Side-chain substitutions in a minibinder against a VapC toxin

The target was a VapC family toxin of a type II toxin-antitoxin system from an unclassified Spirochaetota organism, possibly one domain of the protein.

Target sequence: MKALDTNIIIRFLVNDDRKQGEAVKTLFIKAERRGESFFISNTVLLETIYVLDSVYEYDRQEILNALELMSMMKILVFENPVVVHDLIRSGRKSTVELEDLLVGLIAREHGCETTITFDKKAAASKLFEMLR

Starting design: SEIAEALEEIIEETLEFLEEAIETKGFALAYYFEAMEKFDDRAAEVGDDDDPETQKMKKAAKKKLVAKLMIILIEAMKNGLDDKAAHELR

Computed backbone of the complex, before any changes:
Amino acid sequence: MKALDTNIIIRFLVNDDRKQGEAVKTLFIKAERRGESFFISNTVLLETIYVLDSVYEYDRQEILNALELMSMMKILVFENPVVVHDLIRSGRKSTVELEDLLVGLIAREHGCETTITFDKKAAASKLFEMLR
Amino acid sequence: SEIAEALEEIIEETLEFLEEAIETKGFALAYYFEAMEKFDDRAAEVGDDDDPETQKMKKAAKKKLVAKLMIILIEAMKNGLDDKAAHELR
Repeated sequence: MKALDTNIIIRFLVNDDRKQGEAVKTLFIKAERRGESFFISNTVLLETIYVLDSVYEYDRQEILNALELMSMMKILVFENPVVVHDLIRSGRKSTVELEDLLVGLIAREHGCETTITFDKKAAASKLFEMLR
Repeated sequence: SEIAEALEEIIEETLEFLEEAIETKGFALAYYFEAMEKFDDRAAEVGDDDDPETQKMKKAAKKKLVAKLMIILIEAMKNGLDDKAAHELR
């Protein structure tokens, strides 16, 4: 099983380069036919959210829809599938930044009670607690 | 503008293509890529490629298309999963 870097995922989602888009198409369709899959790390997931927001100016719902589509694709295997599902569900109900939700959800999946922060906006989520 | 109206028409044609393919043959990742290719080919015929305003309009139109494609694909995959789960429980 091979992993995907962020730029592969971005070309799939945004499709703003014809040549790279064709290469991603060939890669993904071949994997679909063979019943093969690609690994997506939490680091790549976080970077994808950041790039969609900061570089491509996707709004929150557009990012969540992209993540939901990816979560349903059989050719993609996430490091923590539960974290991805929780991120999508919590992200649609909350105004906390998606990057912060992801950080807190990963920590909770690893058995952490909370994530300590100075960020008042992140601490609106029960995943976090302010350091005073 | 005439360019904006042409791009909106291309978006609608592309969405109808995807919906018809899914309805007829079920979901396949190939249809997402084919929809993107259809849009790119049709949009290439609109306006002057050297005009920065036209390029901005095409980029905005493609972003709008992608957002709508994702909603259609999510709905199609949810419906397929529900039908499959119900069948397996029988």

This 90-residue minibinder sat on the target mainly through its second and third helices. Helix 2 lay against the target's Phe12, Lys25 and Phe28, while helix 3 ran past the target's Tyr58, Leu69 and Met72. All structures and binding effects here are computational estimates that only experiments could confirm. Each trial changed the binder and was compared with the parent sequence, meaning the best design up to that point.

Trial 1. L29M+E37Y changed helix 2, where Leu29 had packed against the target's Phe12, Phe28, Glu32 and Met73, and Glu37 had formed a salt bridge with its Lys25. Computed binding stayed about level, and the parent sequence was kept. Met29 lost the target's Phe28 and a backbone hydrogen bond to Glu32. Tyr37 gave up the salt bridge but lay against the target's Arg18 and Glu22, hydrogen bonding to the backbone of Gly21 and Glu22. Gains and losses may have cancelled.

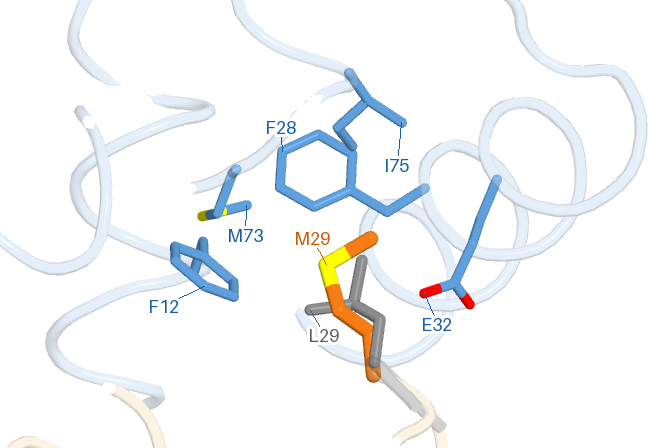
L29M, with the old side chain in gray, the new one in orange, and target residues including Phe12, Phe28 and Met73 in blue. Throughout, dashed lines are the polar contacts of just the one model drawn; some don't hold up in repeat predictions, and the text doesn't count them.

Trial 2. Y32T+F33Q replaced neighboring aromatics on helix 2. Tyr32 had rested on the target's Phe12 and hydrogen bonded to its backbone, while Phe33 had nestled among the target's Phe12, Val24, Lys25, Phe28 and Ile29. The pair was predicted to impair binding severely. Thr32 made no lasting contact, and Gln33 reached only the target's Lys25. Smaller polar side chains probably left this greasy patch poorly covered.

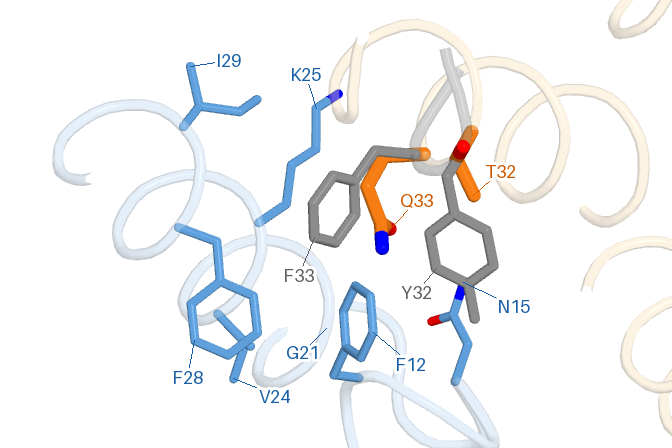
Y32T+F33Q beside the target's Phe12, Val24, Lys25, Phe28 and Ile29.

Trial 3. F33D changed only the phenylalanine in that hydrophobic patch. The predicted loss was large. Asp33 touched just the target's Lys25, and the binder's Tyr32 lost its hydrogen bond to the target backbone. Even beside a lysine, a short carboxylate appeared to be a poor replacement for a ring covering nonpolar surface.

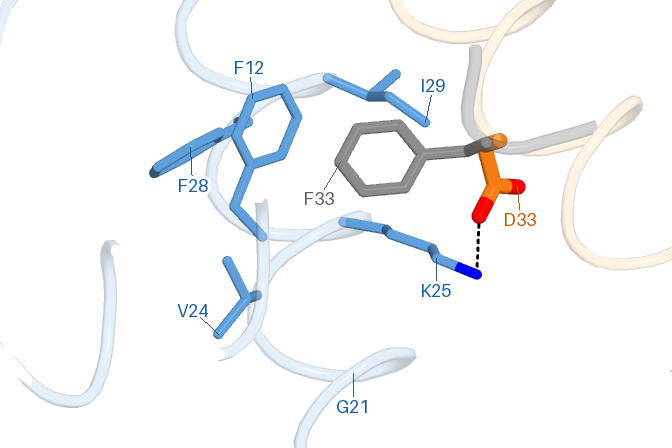
F33D with the target's Phe12, Val24, Lys25 and Phe28.

Trial 4. K78S shortened a helix 3 lysine that had paired with the target's Glu68 and leaned on its Met72. Computed binding hardly moved, so the lysine stayed. Ser78 had no salt bridge and only grazed the target's Met72. The ion pair was probably worth little, as is common where water competes for the charges.

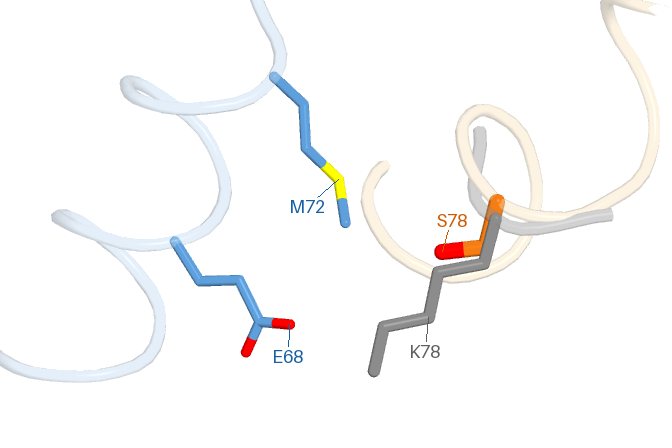
K78S near the target's Glu68 and Met72.

Trial 5. E37Y+A67V replaced Glu37, the partner of the target's Lys25, and helix 3's Ala67, which had scarcely reached the target's Glu62. The combination was predicted to improve binding and became the parent sequence. Tyr37 again met the target's Arg18 and Glu22 and hydrogen bonded to the backbone of Gly21 and Glu22. Val67 settled against the target's Glu62, and the binder's Met70 gained contact with target Leu69. Broader packing may explain the gain, but neither substitution was tested alone, and E37Y had brought no net benefit alongside L29M.

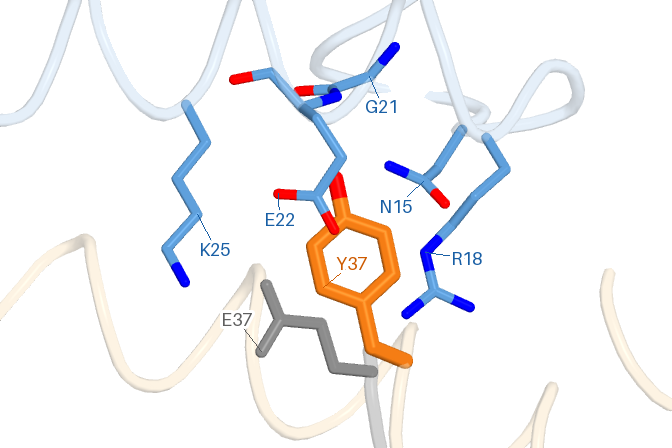
E37Y among the target's Asn15, Arg18, Gly21, Glu22 and Lys25.

Trial 6. V66D+L73W altered helix 3, where Val66 had lightly brushed the target's Leu13, Val14 and Tyr58, and Leu73 had rested on its Leu69. Computed binding went down sharply. Asp66 hydrogen bonded to the target's Asn15 backbone and Trp73 still touched its Leu69, but the binder's Met70 lost contact with target Leu13 and Leu69. A charge in nonpolar surroundings, crowding by the indole, or both could have been responsible.

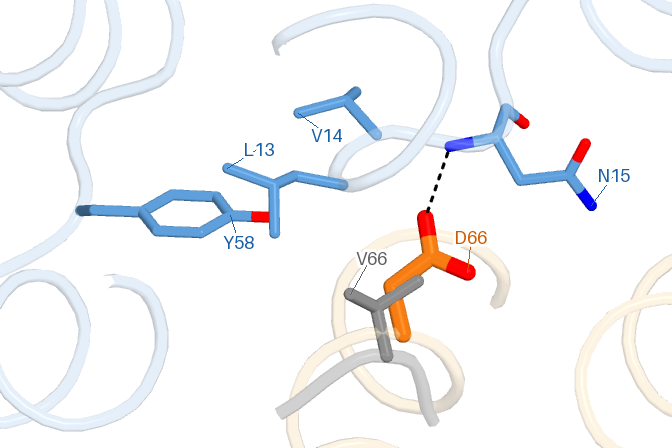
V66D next to the target's Leu13, Val14, Asn15 and Tyr58.

Trial 7. L29I+K78F replaced Leu29, then against the target's Phe12, Phe28 and Met73, and Lys78, the partner of its Glu68. The pair was predicted to destabilize the complex. Ile29 touched the target's Phe28, Glu32 and Met73 but no longer Phe12, while Phe78 only skimmed its Met72. Since serine had been tolerated at 78, the lost salt bridge seemed an unlikely explanation. Isoleucine's branching or a poorly buried phenyl ring may have mattered more.

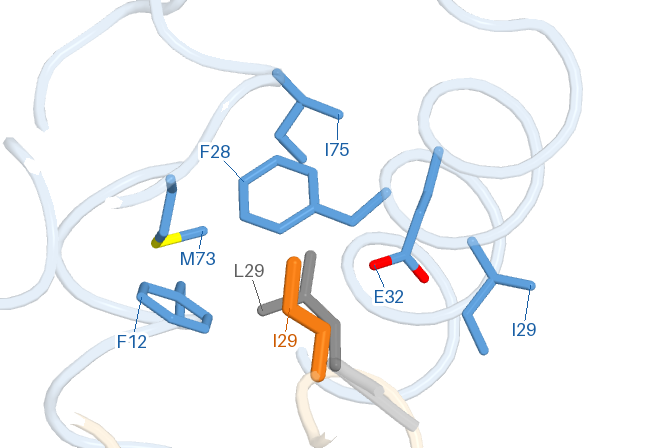
L29I with the target's Phe12, Phe28, Glu32 and Met73.

Trial 8. L73G removed the helix 3 side chain that lay on the target's Leu69. The result was a predicted gain, and this design became the parent sequence. Gly73 had little contact with that leucine, but elsewhere the binder's Tyr37 added a hydrogen bond to target Asn15 and contact with Lys25, and the binder's Lys62 regained its packing on Asn15. Removing bulk may have let the helices settle differently. That is tentative, because glycine usually destabilizes helices and the local contacts did not explain the gain.

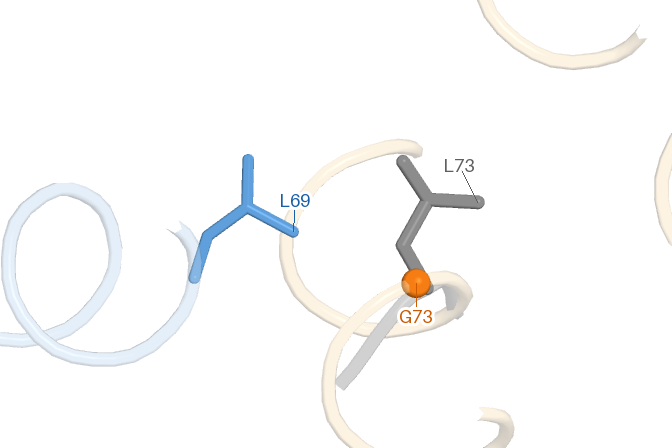
L73G opposite the target's Leu69.

Trial 9. M36L exchanged a helix 2 methionine that had lain against the target's Asn15. Predicted binding was essentially unchanged, and the substitution was not kept. Leu36 made the same contact, suggesting that either medium-sized nonpolar side chain could cover this spot.

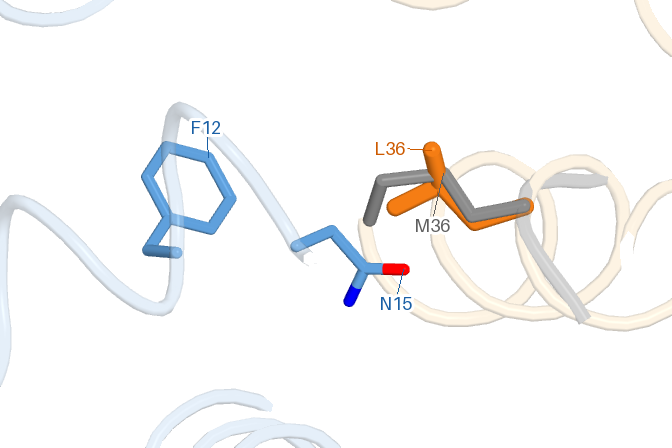
M36L beside the target's Phe12 and Asn15.

Trial 10. I74L swapped isomers at a helix 3 position touching the target's Asn65, Glu68 and Leu69. Computed binding went down. Leu74 kept the latter two but lost Asn65. Farther away, the binder's Leu29 lost its contact with target Ile75 and its backbone hydrogen bond to Glu32, and the binder's Ala30 came off target Ile29. Isoleucine's shape may have helped set how the whole binder sat.

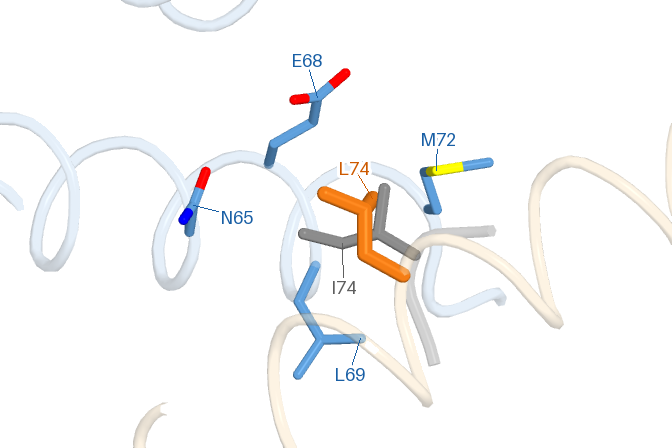
I74L with the target's Asn65, Glu68, Leu69 and Met72.

Trial 11. L29Y+Y37D changed Leu29, nestled by the target's Phe12, Phe28, Glu32, Met73 and Ile75, and Tyr37, which spanned the target from Asn15 to Lys25. This was predicted to destabilize the complex greatly. Tyr29 lost both target phenylalanines. Asp37 formed a salt bridge with the target's Arg18, but lost the tyrosine's hydrogen bonds and sat near the like charge of target Glu22. Poor fit at 29 and repulsion at 37 were both plausible causes.

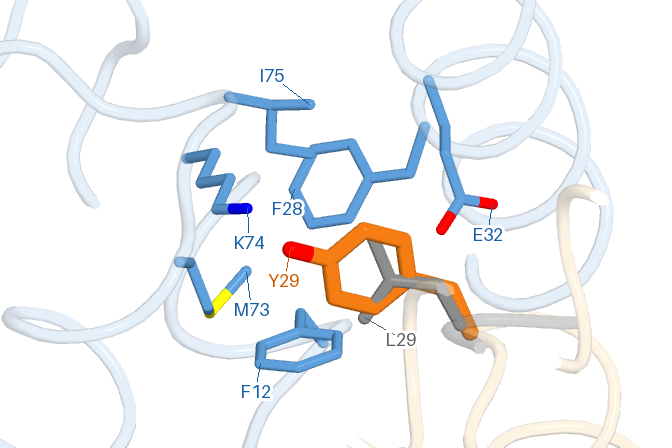
L29Y among the target's Phe12, Phe28, Glu32, Met73 and Ile75.

Trial 12. V66E+D82Q replaced Val66, loosely adjoining the target's Leu13, Val14 and Tyr58, and helix 4's Asp82, which had a salt bridge to its Lys74. A large predicted loss followed. Glu66 lay against the target's Val14, while Gln82 traded the salt bridge for packing on Lys74 and a hydrogen bond to the target's Met72 backbone. The binder's Tyr37 and Lys62 each lost a hydrogen bond to target Asn15. Together with trial 6, this suggested that acids suit position 66 poorly, though neither trial isolated the effect.

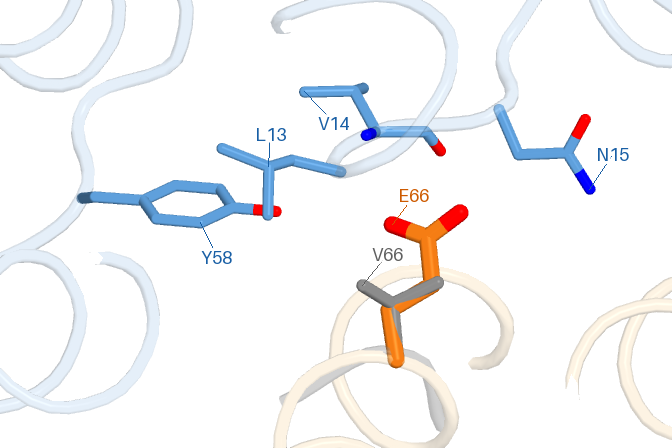
V66E near the target's Leu13, Val14, Asn15 and Tyr58.

Trial 13. A30T+F33R changed Ala30, which touched the target's Ile29, and Phe33 in the adjoining hydrophobic patch. Computed binding fell steeply. The variant could not be placed reliably on the target, so its contacts are unknown. Arginine would presumably be unwelcome on nonpolar surface beside the target's Lys25, although the threonine may have contributed.

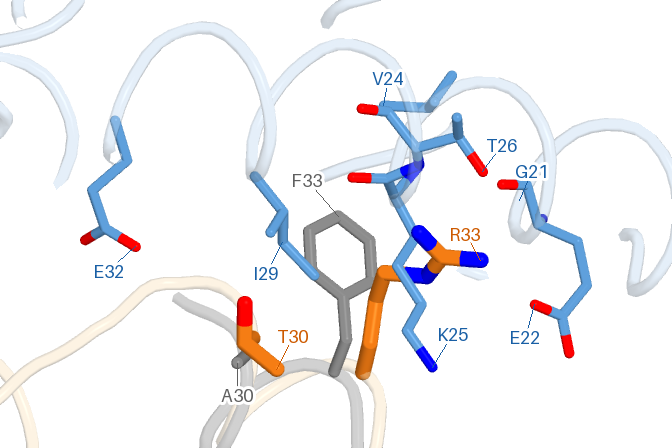
A30T+F33R laid onto the parent sequence's pose, near the target's Val24, Lys25 and Ile29.

Trial 14. Y37L+K78R replaced Tyr37, with its hydrogen bonds to the target's Asn15, Gly21 and Glu22, and Lys78, paired with its Glu68. There was no clear predicted gain or loss, and the parent sequence stood. Leu37 touched only the target's Glu22 and Lys25, while Arg78 preserved the lysine's contacts. The tyrosine's hydrogen bonds thus looked dispensable, at least in this combination.

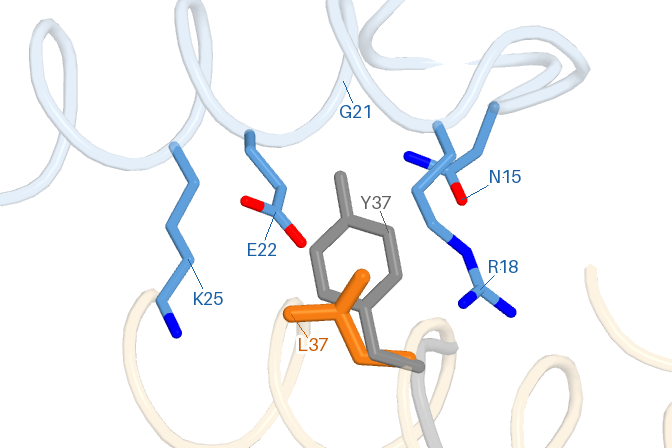
Y37L with the target's Asn15, Arg18, Glu22 and Lys25.

Trial 15. F33G deleted the ring that sat against the target's Phe12, Val24, Lys25 and Phe28. It was predicted to impair binding heavily. Gly33 held no stable contact, and a new contact between the binder's Tyr32 and target Leu69 did not compensate. Since no charge was introduced, lost hydrophobic packing seemed the common thread at position 33, perhaps compounded here by a more flexible helix.

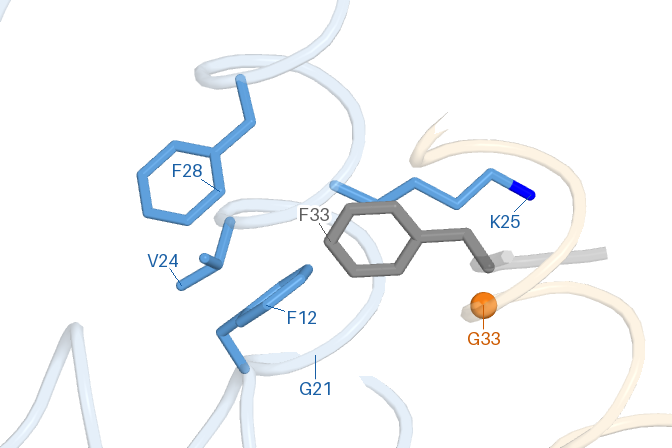
F33G facing the target's Phe12, Val24, Lys25 and Phe28.

Trial 16. K78R, on its own, replaced the lysine contacting the target's Glu68 and Met72. Computed binding held about steady, and the substitution was not carried forward. Arg78 retained the salt bridge but slipped off the target's Met72. As with serine, these contacts seemed to count for little.

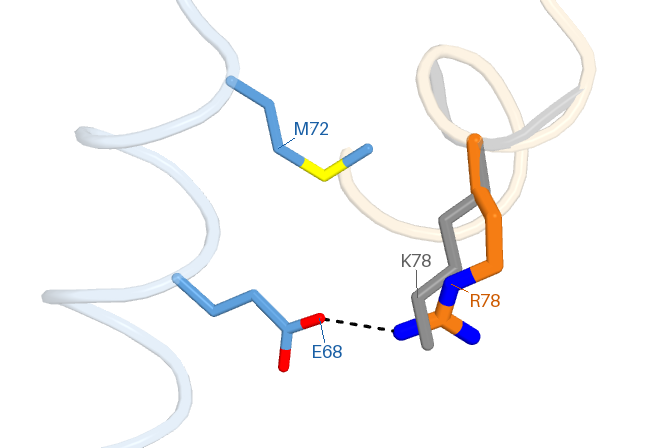
K78R beside the target's Glu68 and Met72.

Trial 17. K63R changed a helix 3 lysine that hydrogen bonded to the target's Glu57 backbone, lay along its Tyr58 and paired with its Glu62. The predicted effect was neutral, leaving the parent sequence in place. Arg63 reproduced these interactions, probably because either long, positive side chain could span the site.

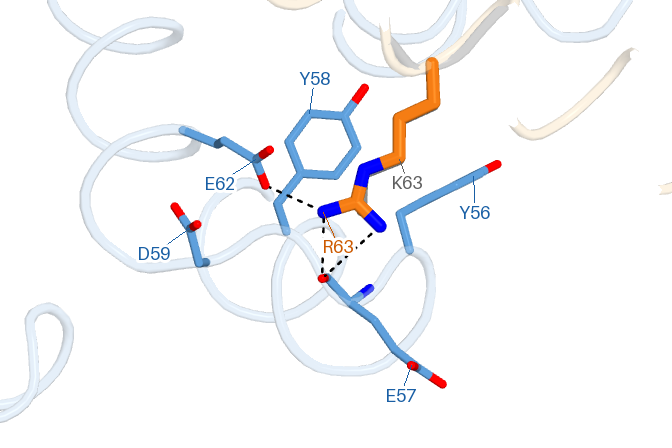
K63R with the target's Glu57, Tyr58 and Glu62.

The best design overall came from trial 8 and carried E37Y+A67V+L73G. It had a confidently modelled interface and a large predicted gain in binding over the start.

Final design: SEIAEALEEIIEETLEFLEEAIETKGFALAYYFEAMYKFDDRAAEVGDDDDPETQKMKKAAKKKLVVKLMIIGIEAMKNGLDDKAAHELR

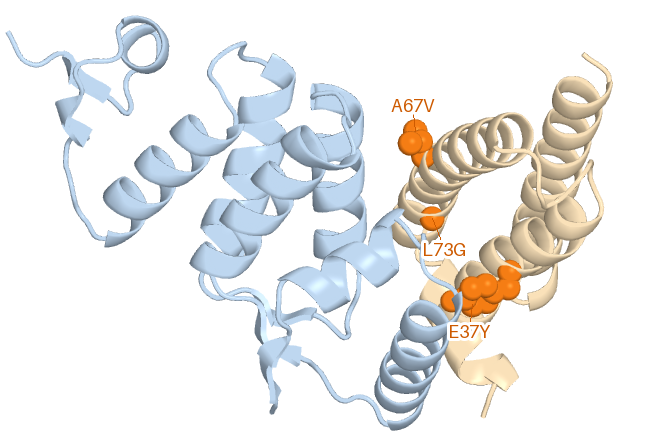
The final complex, with the target in pale blue, the binder in pale orange and the side chains that differ from the start as orange spheres.

The predictions most clearly favored phenylalanine at binder position 33, covering the target's Phe12, Val24, Lys25 and Phe28. Every variant that made it polar, charged or glycine suffered a large computed loss. Beside it, they supported keeping Leu29, with methionine apparently tolerated, and Tyr32, which was never changed alone. Methionine or leucine served at 36. Tyr37 and Val67 were favored as a pair, though leucine also seemed acceptable at 37.

On binder helix 3, the predictions preferred isoleucine to leucine at 74, against the target's Asn65, Glu68 and Leu69, and glycine to leucine at 73. Lysine and arginine did equally well at 63, facing the target's Glu62, while 78 accepted lysine, arginine or serine. On the weaker evidence of paired substitutions, the predictions argued against acids at 66, aspartate at 37, isoleucine or tyrosine at 29, tryptophan at 73, phenylalanine at 78 and giving up Asp82. Overall, they favored well-fitted nonpolar packing over a new salt bridge or hydrogen bond gained at its expense.